Designing a minibinder for an AA1-like domain-containing protein from Didymella

The binder covers a patch of this Didymella protein where neighbouring strands display a tryptophan and an isoleucine among charged and polar side chains, bordered by a helix and loop from near the N-terminus. All structures and outcomes described here are computed, and none has been measured in an experiment.

The target sequence is MRFHLSTVILALLSLAACAPSADVTNTDVSRTVDIRAGEPAAAAQAPRAAPSSFLVQSFEVWMPFPLYKGSMKSRAIFEVSMFPSVADWSATCWTTTSETLCDPNVWYNCTVSAENERVMFRFGQDLTSVDIKRRWTYGETTMTVTASEPAVWNEGMNPQRQNVTVSQWGKCYKRPNGWKLDWKTMVG

The starting binder, with 68 residues and three helices, is SQDAIDALRVKKRLERVESLGGPKVEEAEQLYEQLFFAHGDDDQAGFDRALRRLREALAELDEEKARQ

In silico complex, binder last:
Amino acid sequence: MRFHLSTVILALLSLAACAPSADVTNTDVSRTVDIRAGEPAAAAQAPRAAPSSFLVQSFEVWMPFPLYKGSMKSRAIFEVSMFPSVADWSATCWTTTSETLCDPNVWYNCTVSAENERVMFRFGQDLTSVDIKRRWTYGETTMTVTASEPAVWNEGMNPQRQNVTVSQWGKCYKRPNGWKLDWKTMVG
Amino acid sequence: SQDAIDALRVKKRLERVESLGGPKVEEAEQLYEQLFFAHGDDDQAGFDRALRRLREALAELDEEKARQ
């Protein structure tokens, strides 16, 4: 019994399988944007074009298997910027929850520094889509932009194409490369 | 929150140095996991400790990466 408790403690610490960027998380996802063309050269070109999409970077979601849902929390972290880039604008999106993370009726707030601005995200059931909404004030007008993209996860495929890491307690979904989410609606 | 901003910053720093490999990268990865779980468990002291240690490890790794 005592050895099992020690094993559980060590096993909880070794949930690091989600944090390490395994090479398999570089598996191409159908909506993955190659940002090398946007980032390395963007300083020379990007400020001239009006943005038309969000760029998501460092995307990571971890969800426990149903058996462990009551004892472990789901979590999400990623950065949102504009594409083409705008004046160093970004938002930090982070949440943990003991409830169902991928609930399309629940929006989570991101951290933004600008006043009168709110960035929010939500996930479709089983992380099959990602929605990002930005609301801000321009002059006296409140603008709202929403991007919604399907997400495809290559669990159990060729290891070089996998972007899901599975542990004994849950799954880690990663897209460390830039992910462009085109704006679908703009209301203002 | 500031904790979210700090976590994202060290995550991005860790991503830049993971290709170095080795025991210091493994240590940094373990510290990042401690950070993430401390936040999930509302353990602020654990979060702050993991963040401090992770920043120390990343400083060494960043320096090593710059020499290559």

Its first two helices face the target. Each candidate is made from the template, the best design so far, and compared with it.

What happens with E33M, in the binder's second helix? Predicted binding is about the same, and the template stays. Glu33 lies against the target's Leu15, with its negative charge near the target's Glu60. Methionine removes that like-charge pairing and rests against the target's Arg75 instead of Leu15, so gains and losses may cancel.

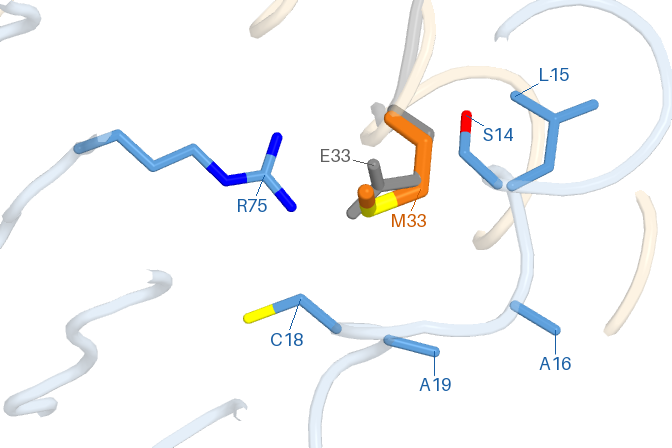
E33M is shown near the target's Leu15, Ala19 and Arg75, with the old side chain gray, the new one orange and target residues blue. Dashes in these pictures mark polar contacts in a single prediction; a bond that most other predictions lack is treated as absent in the text.

How does E18F+Y32A fare? This candidate is expected to be a much weaker binder, and it cannot be placed reliably on the target. In the template, Glu18 of the first helix hydrogen-bonds to the backbone of the target's Ser21, which phenylalanine's side chain cannot do. Tyr32 of the second helix only grazes the target's Glu60 and Ile77, but alanine removes its whole ring. Either loss could matter.

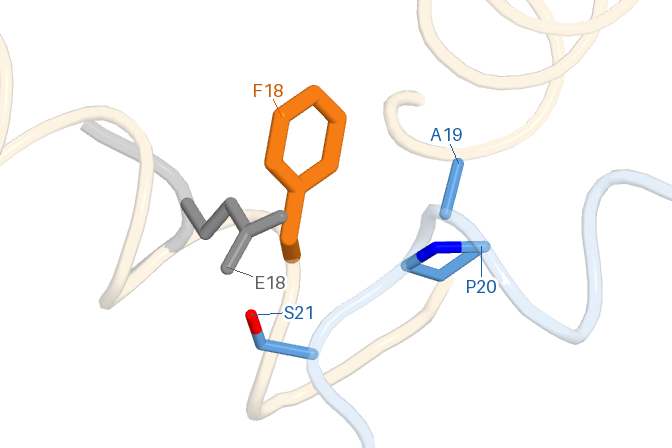
E18F, laid onto the template's pose, is shown with the target's Ala19, Pro20 and Ser21.

What about D3S+A4K+E18L, all in the first helix? The expectation is a weaker binder. Ser3 loses the faint touch that Asp3 makes with the target's Trp94, while Lys4 meets that ring as Ala4 does. Leu18 gives up the bond to the target's Ser21, and the binder's Ile5 leaves the target's Thr111. A polar group may be useful at position 18, though the changes are not separated.

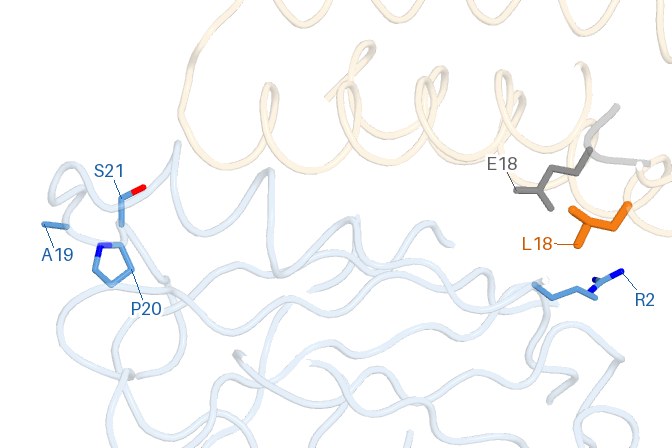
E18L is shown with the target's Ala19, Pro20 and Ser21.

Where does L8F+F36M lead? It gives what is expected to be a far weaker binder, with no dependable placement. The binder's Leu8 nestles among the target's Ile77, Glu79 and Thr92, while its Phe36 lies against the target's Arg75 and Trp94. A rigid ring might crowd the first site, and a slimmer chain alters the fit at the second. This candidate alone cannot tell those effects apart.

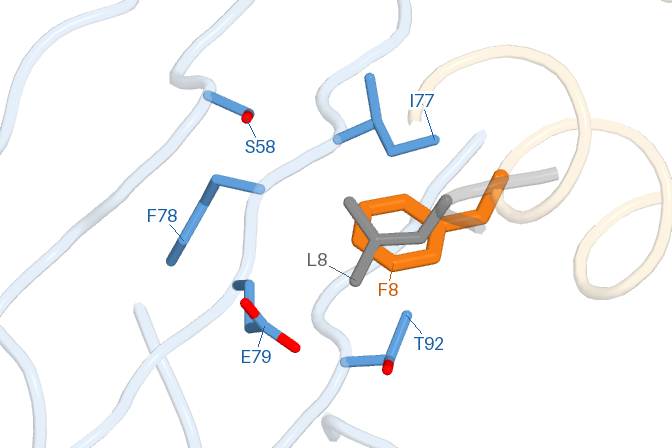
L8F is shown among the target's Ser58, Ile77, Glu79 and Thr92.

And L8A+F37L, which shrinks two side chains? A much weaker binder is again expected, its position uncertain. Alanine probably cannot fill the space that Leu8 occupies beside the target's Ile77. In the second helix, leucine replaces the broad ring that Phe37 sets against the target's Leu15 and Arg75. Both changes plausibly reduce buried nonpolar surface.

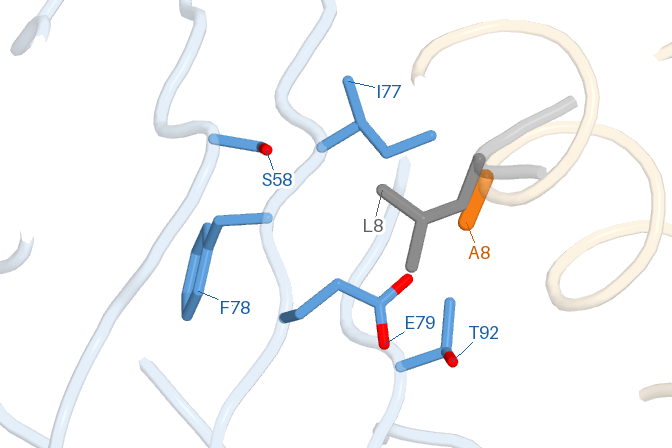
L8A is shown with the target's Ile77, Phe78, Glu79 and Thr92.

What does H39S do, late in the second helix? The candidate is expected to be neither stronger nor weaker, so the template is kept. His39 both touches the target's Trp94 and hydrogen-bonds to it. Serine keeps the touch without the bond, suggesting that this bond contributes little.

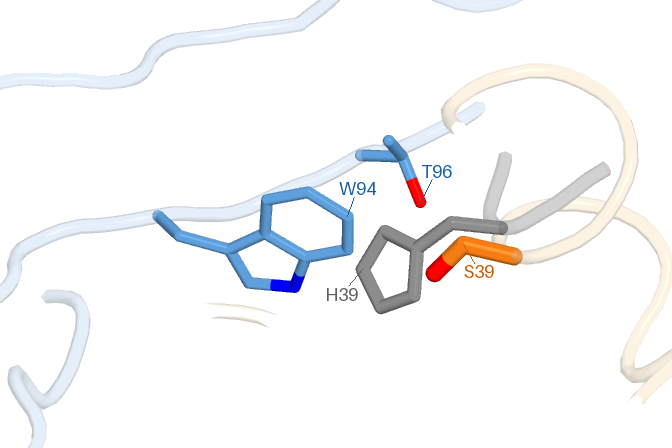
H39S is shown beside the target's Trp94 and Thr96.

How does the binder respond to K11V+F36Q+F37D? It is expected to become far weaker, and no trustworthy arrangement emerges. In the first helix, Lys11 stretches across the target's Ser58 and Ile77 to form a salt bridge with Glu60, and valine has neither the reach nor the charge. The other changes put polar groups where two phenylalanines cover the target's Leu15, Arg75 and Trp94. An ionic anchor and a nonpolar patch thus disappear together.

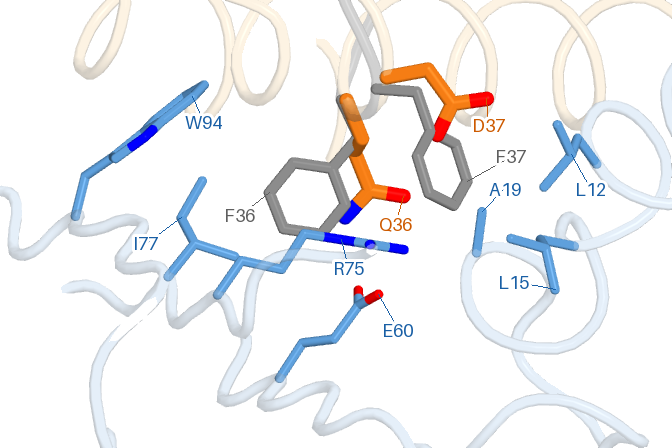
F36Q+F37D, laid onto the template's pose, is shown with the target's Leu15, Glu60, Arg75 and Trp94.

What follows from L8Y+K11Y+D42I? A much weaker binder is predicted, one that finds no clear seat on the target. Two bulky rings replace Leu8 and Lys11 beside the target's Ile77, where they may not fit. The candidate also removes the charges behind two salt bridges: from the binder's Lys11 to the target's Glu60, and from the binder's loop residue Asp42 to the target's Lys73.

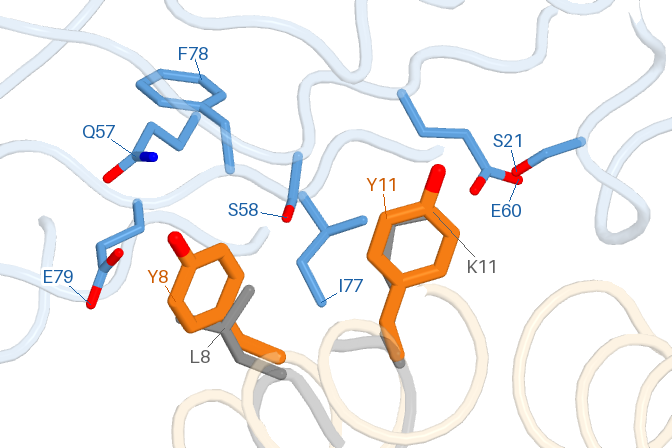
L8Y+K11Y, laid onto the template's pose, is shown with the target's Ser58, Glu60, Ile77 and Glu79.

What is the effect of K12R+E15L+F47K? This one is expected to bind far more weakly, and its placement is unreliable. Arginine preserves the charge that the binder's Lys12 pairs with the target's Glu79, but leucine cannot reproduce the hydrogen bond from the binder's Glu15 to the target's Ser58. Phe47, in the third helix, only brushes the target's Trp94, although a lysine there might disturb the binder's own core.

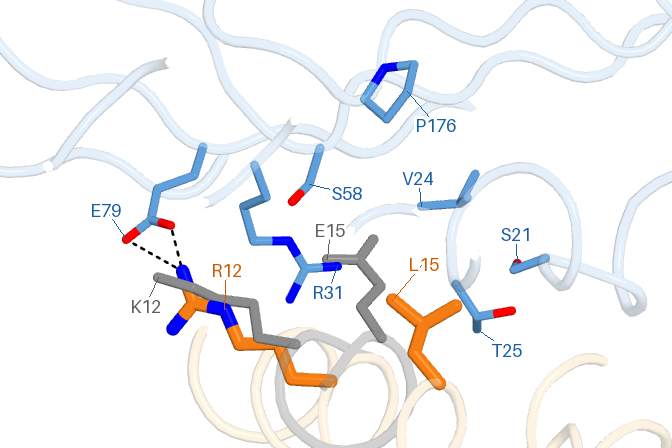
K12R+E15L is shown with target residues including Ser21, Ser58 and Glu79.

How about S1D+E29K+F36M? The result is expected to be a much stronger binder, and it becomes the template. Asp1 stays against the target's Thr111 without the backbone hydrogen bond of Ser1. In the second helix, Lys29 meets the target's Ala19 where Glu29 met Pro20, and Met36 keeps the contacts with the target's Arg75 and Trp94. Elsewhere, the binder's Tyr32 now leans on and hydrogen-bonds to the target's Glu60, and its Leu8 reaches the target's Phe78.

The helices may be settling more closely, but no single change can take the credit. Since Met36 is accommodated here, L8F becomes the likelier cause of the decline with L8F+F36M.

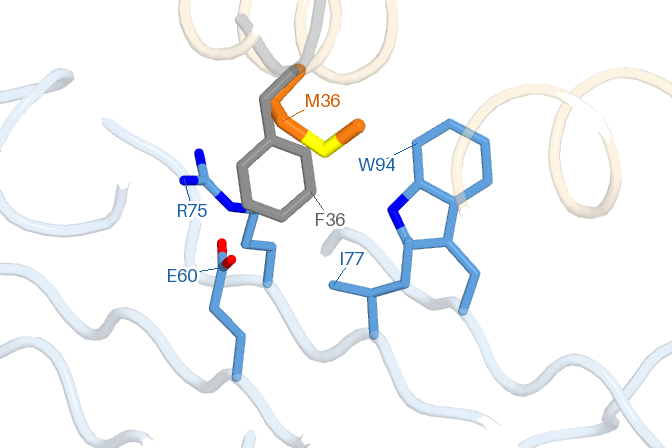
F36M is shown with the target's Glu60, Arg75, Ile77 and Trp94.

What does K12F+Y32D do to this template? Expect a far weaker binder, with no settled position. Phenylalanine cannot maintain the salt bridge from the binder's Lys12 to the target's Glu79. Aspartate replaces Tyr32, a hydrogen-bond donor to the target's Glu60, with a like charge. Both changes plausibly suit this acidic surface poorly.

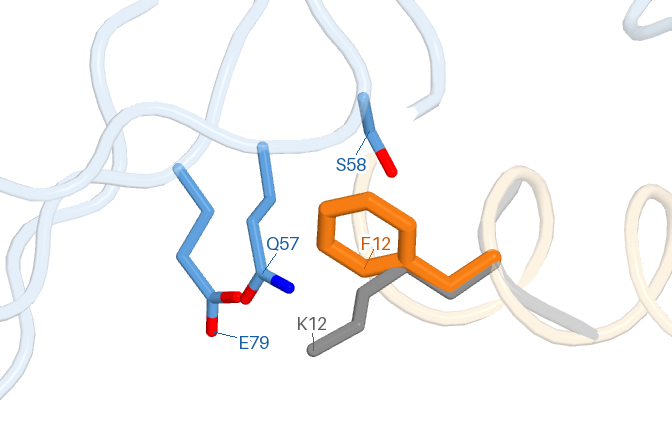
K12F, laid onto the template's pose, is shown with the target's Gln57, Ser58 and Glu79.

What comes of A4S+L14M+E15Q, along the first helix? It is expected to be a much weaker binder, and where it sits is uncertain. The binder's Ala4 rests on the target's Trp94, its Leu14 has no lasting target contact, and its Glu15 touches and hydrogen-bonds to the target's Ser58. Serine adds polarity beside the ring, and glutamine removes a charge but can still hydrogen-bond. These contacts do not readily explain so large a drop.

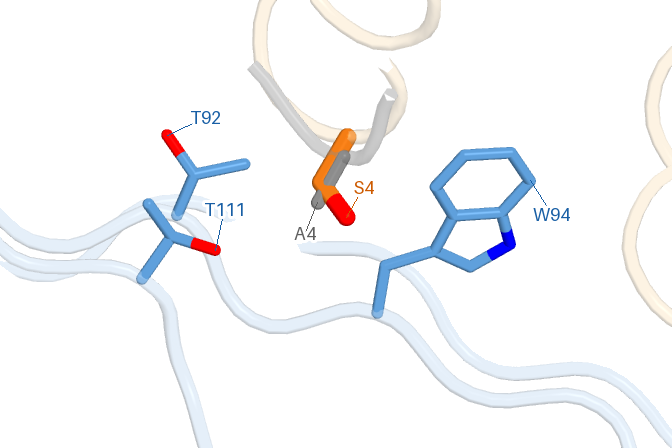
A4S is shown with the target's Thr92, Trp94 and Thr111.

And L8M on its own? A stronger binder is expected, and the change is carried forward. Methionine keeps all of leucine's contacts, with the target's Ile77, Phe78, Glu79 and Thr92, and adds Ser58. Its long, flexible chain probably follows this surface more closely. That reading also fits the candidates containing a short alanine or a rigid ring here, although each of those had other changes.

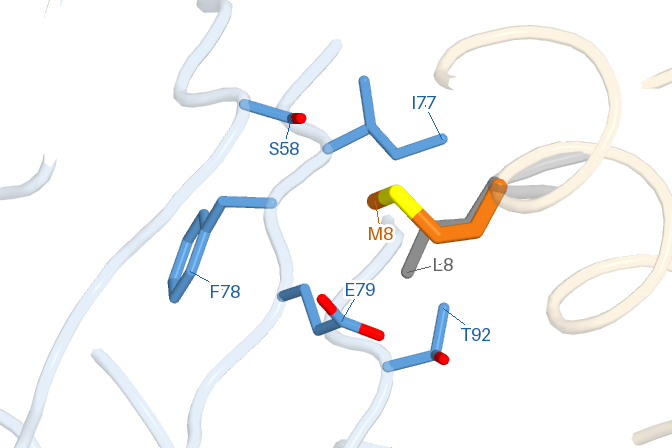
L8M is shown among the target's Ser58, Ile77, Phe78, Glu79 and Thr92.

What does A45E bring to the third helix? Binding is expected to be essentially unchanged, and the template stands. Neither alanine nor glutamate makes lasting contact with the target, so the added charge presumably faces solvent.

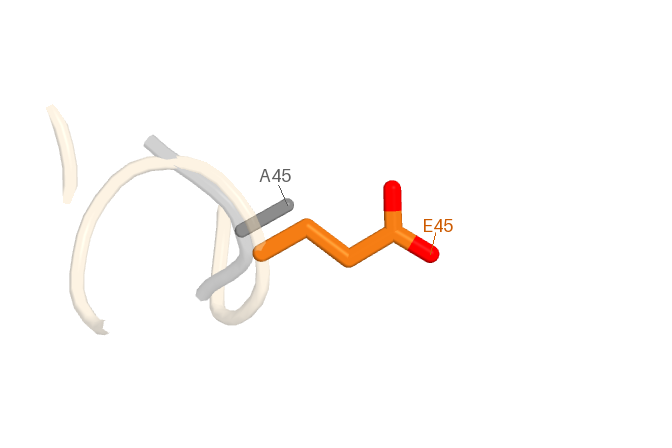
A45E is shown with no target residue close enough to draw.

How does E18D+K65Y turn out? This candidate is expected to be a stronger binder and becomes the template. By this stage the binder's Glu18 touches the target's Pro20 and Ser21 and hydrogen-bonds to the backbone of Ala22. The shorter Asp18 keeps that bond while lying against Ser21 and Ala22, and the binder's Lys11 gains contact with the target's Pro20. Position 65, in the third helix, has no lasting target contact before or after. A snugger fit at position 18 is therefore the natural inference, though Tyr65 could contribute indirectly.

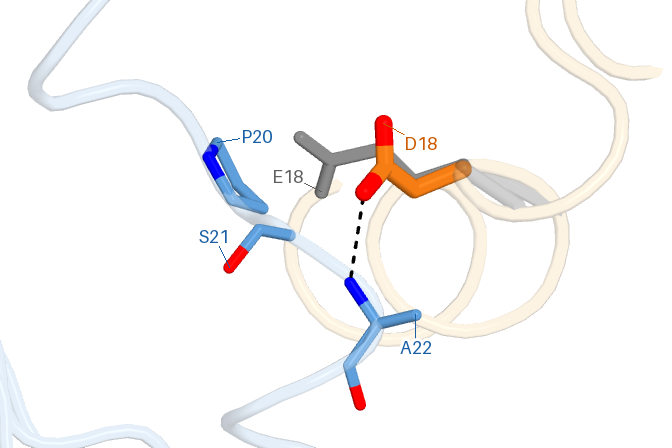
E18D is shown with the target's Pro20, Ser21 and Ala22.

The best design overall carries S1D+L8M+E18D+E29K+F36M+K65Y. It is expected to be a much stronger binder than the starting design, and its interface is modelled with confidence.

Its sequence is DQDAIDAMRVKKRLERVDSLGGPKVEEAKQLYEQLMFAHGDDDQAGFDRALRRLREALAELDEEYARQ

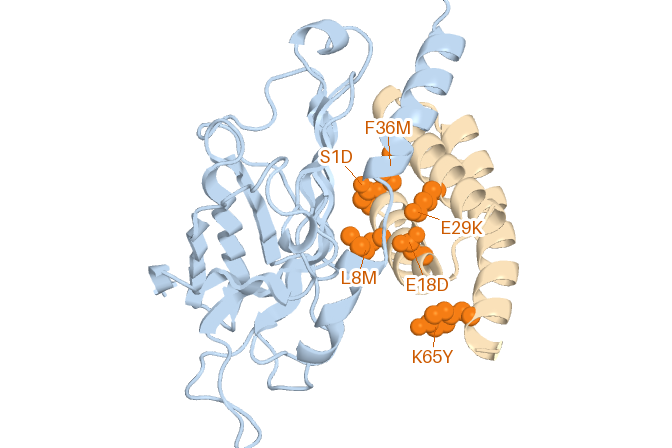
The final complex is shown with the target pale blue, the binder pale orange and the side chains that differ from the start as orange spheres.

What, then, does this target want? The predictions favor a flexible nonpolar side chain at binder position 8, methionine being the best tried, over the target's Ile77 and its neighbours. Around the target's Trp94 they favor nonpolar cover from the binder's Ala4, Ala7 and Met36, with the binder's Phe37 against the target's N-terminal helix.

They also favor matched polar partners: the binder's Lys11 and Tyr32 for the target's Glu60, its Lys12 for the target's Glu79, its Glu15 for the target's Ser58, and a short acid at position 18 for the backbone of the target's Ala22. Binder positions 33, 39 and 45 each tolerate the substitution tried.

The predictions argue against rings or a very small residue at binder position 8, uncharged replacements for its Lys11, Lys12 or Glu15, nonpolar residues at 18, loss of Tyr32, and polar groups at 36 and 37. These warnings come from combined changes, so they are less certain for any single position than the preference for Met8.